The binder covers a surface of ribosome-binding factor A, from the Bacteroidota/Chlorobiota group, where several β-strands and their loops lie between helices. It meets this surface with its own first two helices. All structures here are computed, and so every effect on binding is a prediction with no measurement behind it.

Target sequence: MSIRTQKVAGLIRDYLSEPLRRIASEMSAGLITVTSVRVSDDLKIATVYLSVYGGKASAAKVLERIKDEKGRIRHSIAGKLTLRSSPDLRFFLDDTLDAMDNIQALLDKVKRDDEAAGRTPHKEETVADEDEADTLSTD

Starting binder sequence: SRKIEILSMAIVAIRNIFHEVVGLGDVEMLYKILNVLEAVRLAVQSADDPKLNEKYFKLLKKDMEELAETYKRNGYNNPENTKAIKEVLRKLKQ

Predicted starting complex, target first:
Amino acid sequence: MSIRTQKVAGLIRDYLSEPLRRIASEMSAGLITVTSVRVSDDLKIATVYLSVYGGKASAAKVLERIKDEKGRIRHSIAGKLTLRSSPDLRFFLDDTLDAMDNIQALLDKVKRDDEAAGRTPHKEETVADEDEADTLSTD
Amino acid sequence: SRKIEILSMAIVAIRNIFHEVVGLGDVEMLYKILNVLEAVRLAVQSADDPKLNEKYFKLLKKDMEELAETYKRNGYNNPENTKAIKEVLRKLKQ
Repeated sequence: MSIRTQKVAGLIRDYLSEPLRRIASEMSAGLITVTSVRVSDDLKIATVYLSVYGGKASAAKVLERIKDEKGRIRHSIAGKLTLRSSPDLRFFLDDTLDAMDNIQALLDKVKRDDEAAGRTPHKEETVADEDEADTLSTD
Repeated sequence: SRKIEILSMAIVAIRNIFHEVVGLGDVEMLYKILNVLEAVRLAVQSADDPKLNEKYFKLLKKDMEELAETYKRNGYNNPENTKAIKEVLRKLKQ
């Protein structure tokens, strides 16, 4: 990765924060976060990975809305990037938070298997967290 | 808003740390990451309840501090991740 592509990627991430915050508010989507931006070597394509977390709107619907506004967002960013031509924006969902949920499920299974076999887990696995409350709905 | 910025910075920080540690099998770090993620979820979902929201931002601060301690204690020193942790904590102290 060149220094130039890294600087452009950082600027794109910074300039995306305001329009994405507006979309999150309008859709009740919770938190939209740009987790990664990758810019092609020729600066013609910027690939933007998004996390949608903690809200009511589905991540797929949020991505659809962002794609619908892609032209407006690209024009807004183009004026700020001071490039001869602005990169085309390609938006994707970042699956890392889903991977974290999967890891939690695997760790919980290992803990149950150890308890069934009579093995005592290490101390860091005994830190109490009040996750057993059912006051919040899970679908 | 400033609260939304803090939550986004926390998500980016733990996402990047997760990629650093997931292949290493550091179960302790994974639990610290998951604790921060849960605190973020609670803070997002409590935005309309100021007392509950304040409680979950305090929880986020505690969980970020524990993540930072564990990151350092377990020998991690990636400069970008270290900076990200420090910036989240700096904003949470205000």

At the outset, the binder's helix 1 runs from target Arg21 across the strand residues Leu31 and Thr33 to Asp94 and the helix beginning near Thr96. Its helix 2 runs back from target Leu107, past Met100, to Tyr53 and Gly54. Every change is made in the binder, and each mutant is compared with the current lead, the best design so far.

The first mutant, Phe18→Glu/Leu37→Met, is predicted to weaken binding greatly. In the starting design, Phe18 lies against target Thr96, Ala99, Met100 and Ile103, and Leu37 against target Tyr53, Leu97 and Met100. The mutant cannot be placed reliably on the target. A carboxylate on such a nonpolar patch is a plausible cause, although the two changes are not separated.

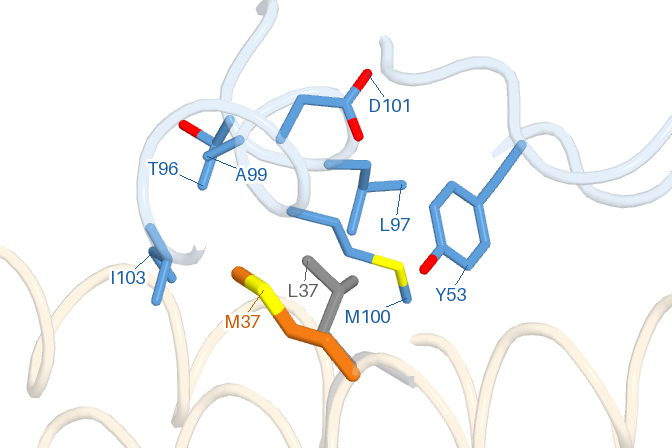
Leu37→Met near target Tyr53, Leu97 and Met100, with the old side chain gray, the new one orange and target residues blue. In every panel, a dashed line is a polar contact in that particular model; the text goes by what most predictions agree on, which may be fewer bonds.

With Tyr31→Arg, predicted affinity rises, and this mutant becomes the current lead. The tyrosine rests on target Leu107, which the arginine only grazes, and binder Ile11 loses target Leu97. These contacts do not explain the gain. One possibility is that a positive charge suits the target's acid-rich C-terminal region.

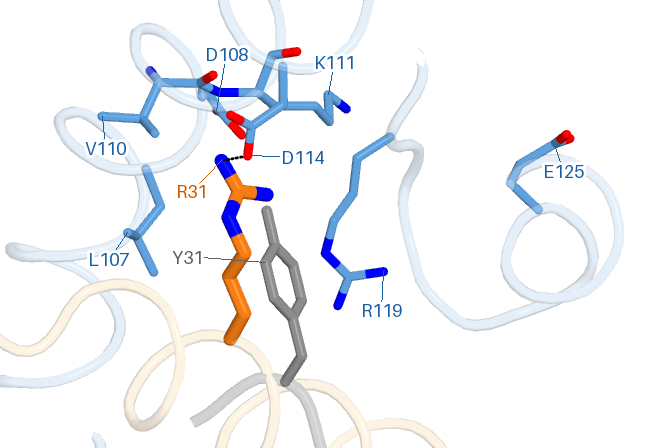
Tyr31→Arg with target Leu107, Asp108, Lys111 and Asp114.

Phe18→Met is inferior by the score. Methionine still reaches target Thr96 and Met100 but gives up Ala99 and Ile103, while binder Ile11 regains target Leu97. A flexible chain probably covers this face of the helix less fully than a broad ring does.

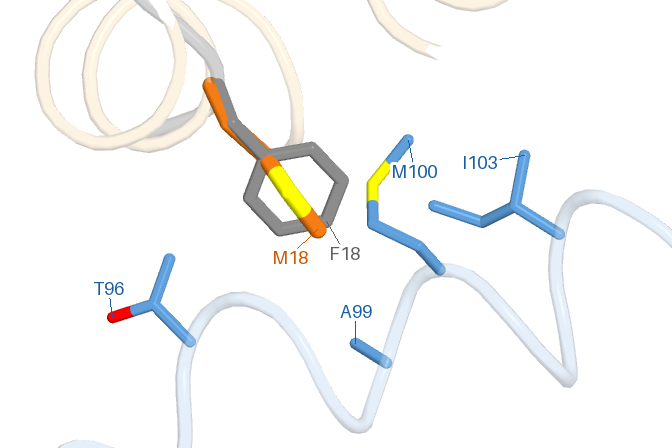
Phe18→Met with target Thr96, Ala99, Met100 and Ile103, the old binder overlaid on the new pose.

Predicted affinity falls steeply with Val12→Ser. Valine packs against target Arg13, whereas the serine mutant has no dependable binding pose. Arginine has a hydrocarbon stem as well as a charged tip, and a small polar residue may be a poor partner for that stem.

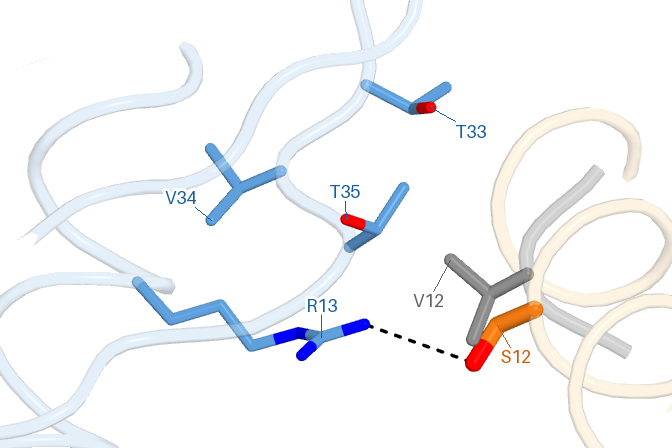
Val12→Ser with target Arg13, Thr33, Val34 and Thr35.

Leu34→Glu/Ala39→Ser is predicted to be very damaging. Leu34 touches target Met100 and Gln104; glutamate keeps only Gln104, and the binder shifts on the target. Neither residue at binder position 39 makes a lasting contact. The lost nonpolar packing on Met100 is the likelier cause, though an indirect effect of the serine remains possible.

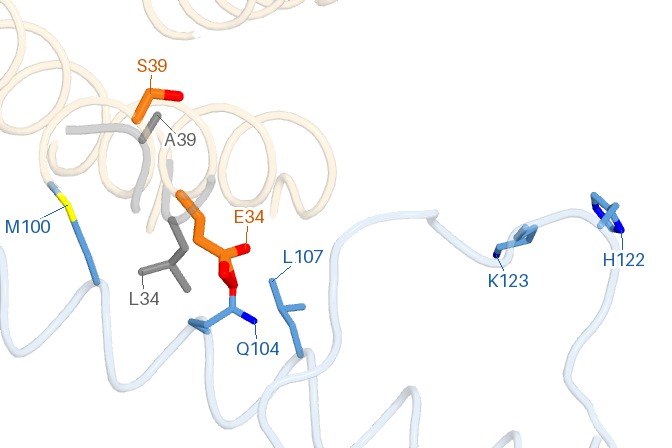
Leu34→Glu/Ala39→Ser with target Met100, Gln104 and Leu107.

For Ile11→Lys/Arg15→Tyr, the prediction is much weaker binding. In the current lead, Ile11 sits on target Thr33, and Arg15 touches target Thr96 and forms a salt bridge with Asp94. No convincing complex emerges for the mutant. It brings a charge into a packed position and also removes an ion pair, so the cost cannot be assigned to either change.

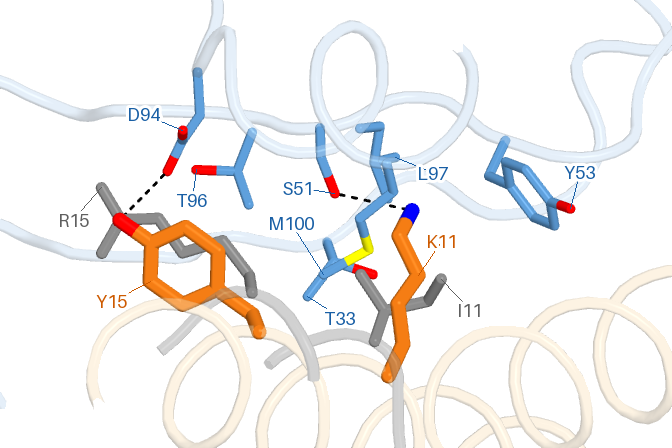
Ile11→Lys/Arg15→Tyr with target Thr33, Asp94, Thr96 and Leu97.

Ser8→Asn/Arg41→Ile is superior by the score and takes over as the current lead. Asparagine hydrogen-bonds to target Thr33 as serine does, and isoleucine replaces arginine against target Tyr53. The differences lie nearby. Binder Ile11 gains target Tyr53, and binder Ile14 and Phe18 gain target Leu97. Meanwhile, binder Leu37 loses target Leu97 and its backbone hydrogen bond to Tyr53, and binder Val40 leaves Tyr53. Packing thus moves toward helix 1, but this mutant alone cannot show which change helps.

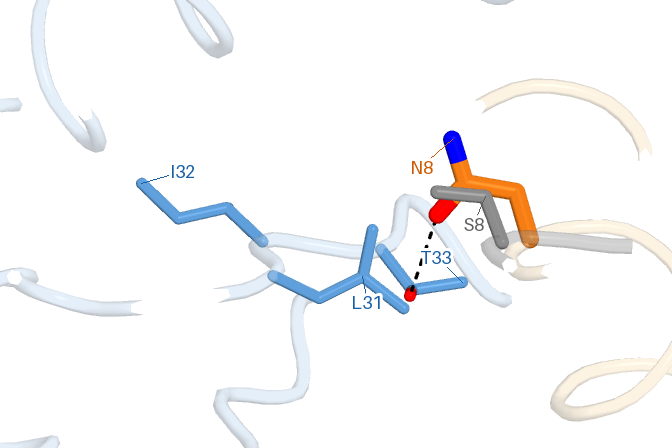
Ser8→Asn with target Leu31, Ile32 and Thr33.

Leu34→Phe/Ile85→Met is predicted to weaken binding severely. Leucine's packing on target Met100 and Gln104 gives way to an uncertain pose, while Ile85, in the binder's helix 4, has no stable target contact to lose. The ring may be too bulky for position 34, or the methionine may disturb the binder's own fold.

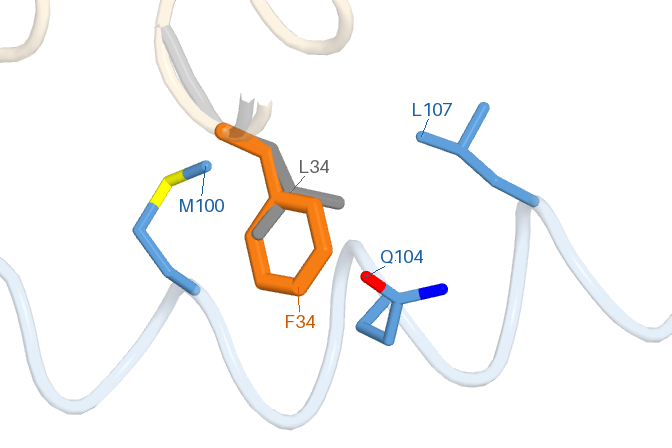
Leu34→Phe with target Met100, Gln104 and Leu107, the mutant overlaid on the earlier pose.

Ile4→Thr/Arg31→Gln brings a large fall in predicted affinity. Ile4 packs on target Arg21, but threonine only brushes Arg21 and Leu31. Arg31 by now rests on target Leu107, whereas glutamine scarcely reaches Leu107 and Lys111. Binder Leu7 also loses target Leu31. Both ends of the interface loosen and a positive charge disappears, any of which could contribute.

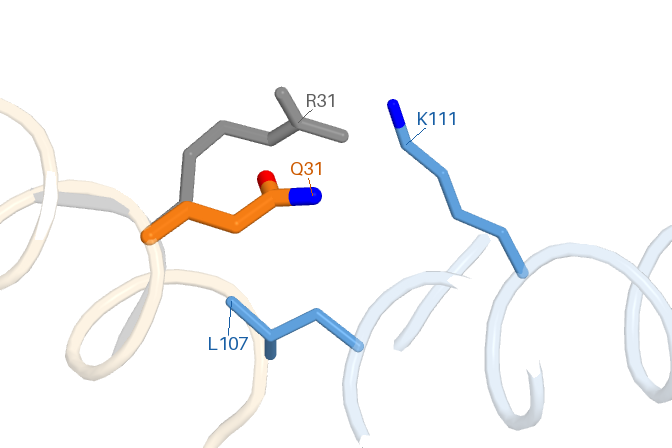
Arg31→Gln with target Leu107 and Lys111, the old binder overlaid on the new pose.

Asn8→Ser is far inferior by the score. Asparagine packs on and hydrogen-bonds to target Thr33, and without it the binder has no trustworthy placement. Asn8 therefore matters in the current lead. Yet serine makes the same bond in earlier designs that carry Arg41, so the size of the loss probably depends on the surrounding sequence.

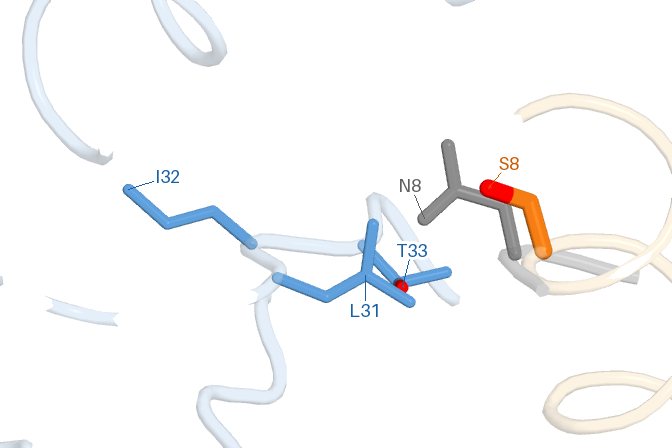
Asn8→Ser with target Leu31, Ile32 and Thr33.

Arg31→Glu is predicted to be highly damaging. Arginine lies on target Leu107, while the glutamate mutant gives no clear pose. Charge offers a consistent reading of this position: arginine outperforms neutral tyrosine, glutamine appears in a much poorer mutant, and glutamate may be repelled by the target's acidic residues.

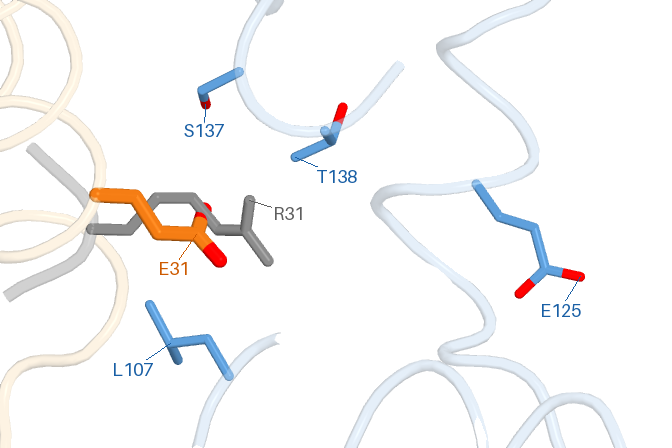
Arg31→Glu with target Leu107 and Glu125.

His19→Arg/Leu37→Lys is predicted to strengthen binding, and both changes pass into the current lead. His19 has no steady contact at this stage, whereas arginine packs on and hydrogen-bonds to target Thr96. Lys37 keeps leucine's contact with target Tyr53, loses Met100 and forms a salt bridge with Asp101. Binder Ile14 moves from target Leu97 to Met100, and binder Phe18 leaves Leu97. Lysine seems well suited here, offering a nonpolar stem to the ring and a charged tip to the acid, but either change could supply the gain.

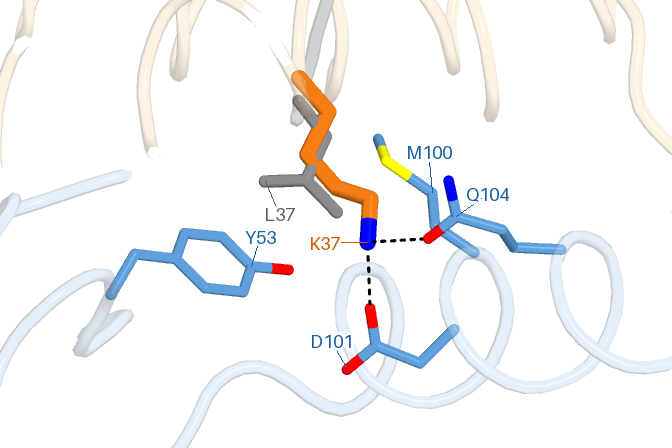
Leu37→Lys with target Tyr53, Met100, Asp101 and Gln104.

Asn8→Gln leaves predicted affinity essentially unchanged, so Asn8 stays. The longer amide packs on target Leu31 and Thr33 and trades the hydrogen bond with Thr33 for one with the backbone of target Ile32. The strand apparently offers more than one way to satisfy an amide.

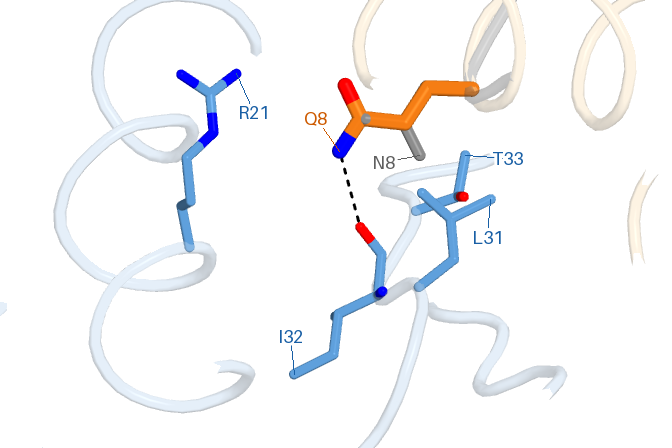
Asn8→Gln with target Leu31, Ile32 and Thr33, the old binder overlaid on the new pose.

Predicted affinity falls with Val44→Tyr. Valine fits against target Gly30, Leu31 and Gly54. Tyrosine keeps the first two and hydrogen-bonds to the Gly30 backbone, but loses Gly54, as does binder Gln45. Binder Ile4 also replaces Leu7 on target Leu31. Glycine-lined surfaces allow close approach, which a large ring may obstruct despite its added bond.

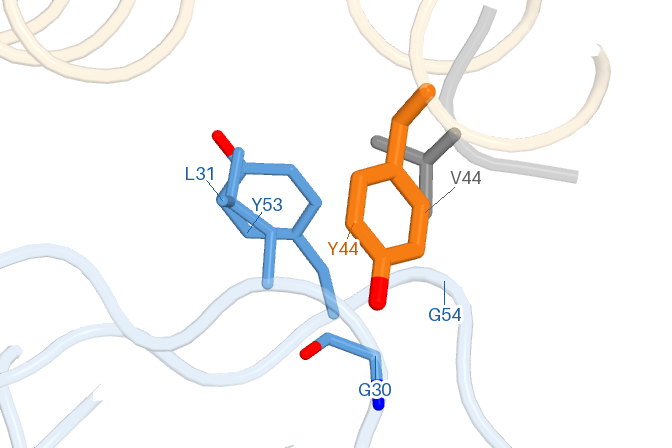
Val44→Tyr with target Gly30, Leu31, Tyr53 and Gly54.

Leu7→Lys is predicted to be tolerated, with no clear gain, and is not adopted. Both side chains pack on target Leu31. Presumably lysine's methylene groups stand in for leucine while its charge remains in solvent.

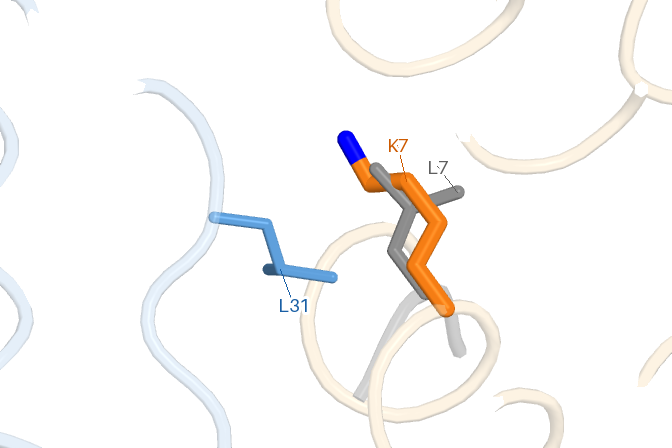
Leu7→Lys with target Leu31.

Ile41→Arg is superior by the score and becomes the current lead, restoring the starting residue. Either side chain lies on target Tyr53. With arginine, however, binder Lys37 makes a backbone hydrogen bond to Tyr53, and both Lys37 and binder Ile11 reach target Leu97, although binder Gln45 loses its packing on target Gly54. Arginine often pairs well with aromatic rings and may seat helix 2 better. This also suggests that the earlier double mutant carrying Ile41 owes its gain to Asn8, though the background differs.

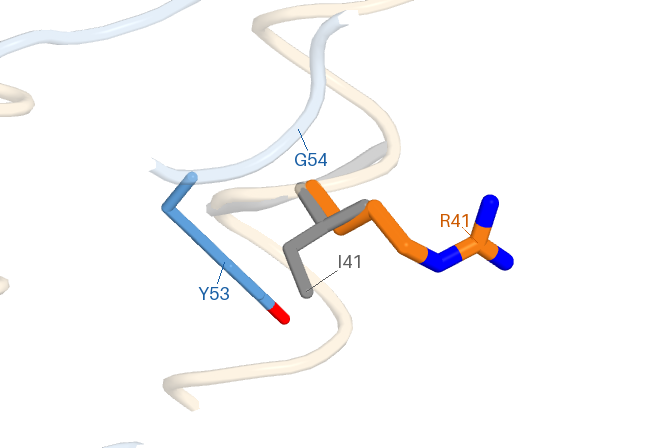
Ile41→Arg with target Tyr53 and Gly54.

Arg15→Ile scores about level with the current lead, which is retained. Isoleucine keeps the contacts with target Thr35 and Thr96 and adds Leu97, but cannot form the salt bridge to target Asp94. Binder Arg19 takes over that bridge and exchanges its packing on Thr96 for a hydrogen bond. This handover probably offsets the loss.

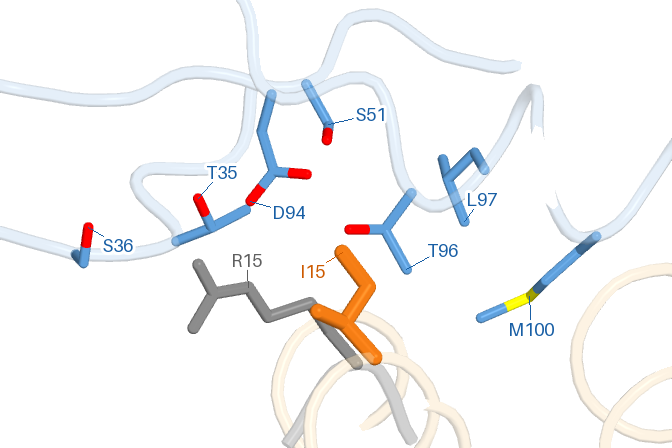
Arg15→Ile with target Thr35, Asp94, Thr96 and Leu97.

Ile4→Val is predicted to be neutral and is not carried forward. Isoleucine packs on target Arg21, while the shorter valine makes only glancing contact with Arg21 and Leu31. Close packing here seems dispensable, so its loss is unlikely to explain the earlier Ile4→Thr/Arg31→Gln result by itself.

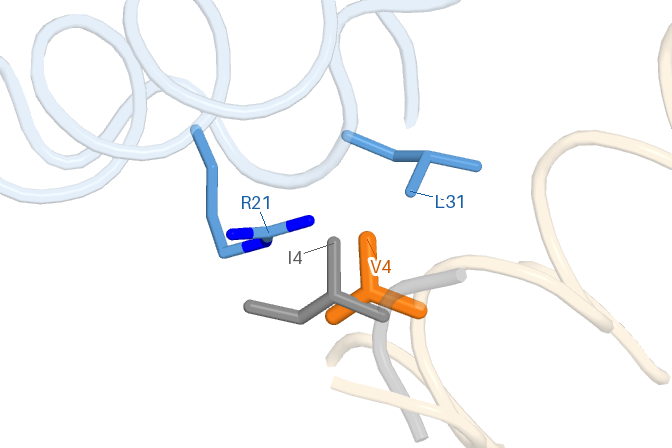
Ile4→Val with target Arg21 and Leu31.

The best design overall carries Ser8→Asn/His19→Arg/Tyr31→Arg/Leu37→Lys. It is far superior to the starting binder by the score, and its interface is modeled with confidence.

Final binder sequence: SRKIEILNMAIVAIRNIFREVVGLGDVEMLRKILNVKEAVRLAVQSADDPKLNEKYFKLLKKDMEELAETYKRNGYNNPENTKAIKEVLRKLKQ

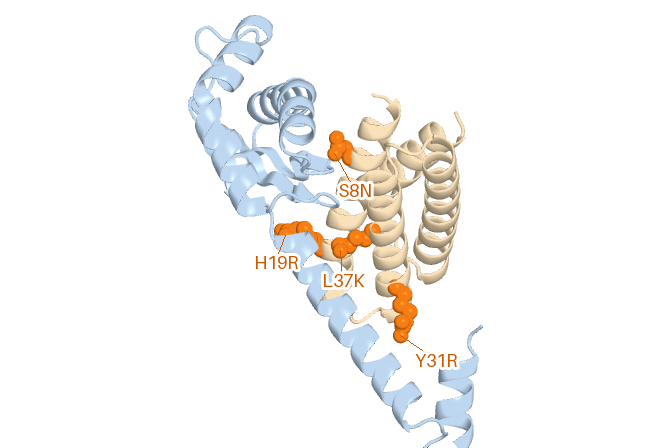
The final complex, with the target pale blue, the binder pale orange and side chains that differ from the start as orange spheres.

The predictions favor a nonpolar center surrounded by polar and positively charged side chains. In that center, binder Phe18 spreads its ring across target Thr96, Ala99, Met100 and Ile103. Binder Ile14, Ile33 and Leu34 join it on Met100, and binder Ile11 spans target Thr33, Tyr53 and Leu97. Compact nonpolar residues are preferred at binder position 12, beside target Arg13, and at position 44, against the target's glycine-containing loops.

Around the center, the models favor an amide at binder position 8 for the target strand bearing Thr33, and arginine at positions 31 and 41, against target Leu107 and Tyr53. The favored design also pairs binder Lys37 with target Asp101 and keeps an arginine, at position 15 or 19, within reach of target Asp94. Binder positions 4 and 7 allow some latitude.

The predictions argue against methionine at binder position 18, serine at 12, glutamate at 31, tyrosine at 44 and, at least alongside Ile41, serine at 8. Charges at binder positions 11, 18 and 34, and a ring at 34, also look unfavorable, although that evidence comes only from paired changes.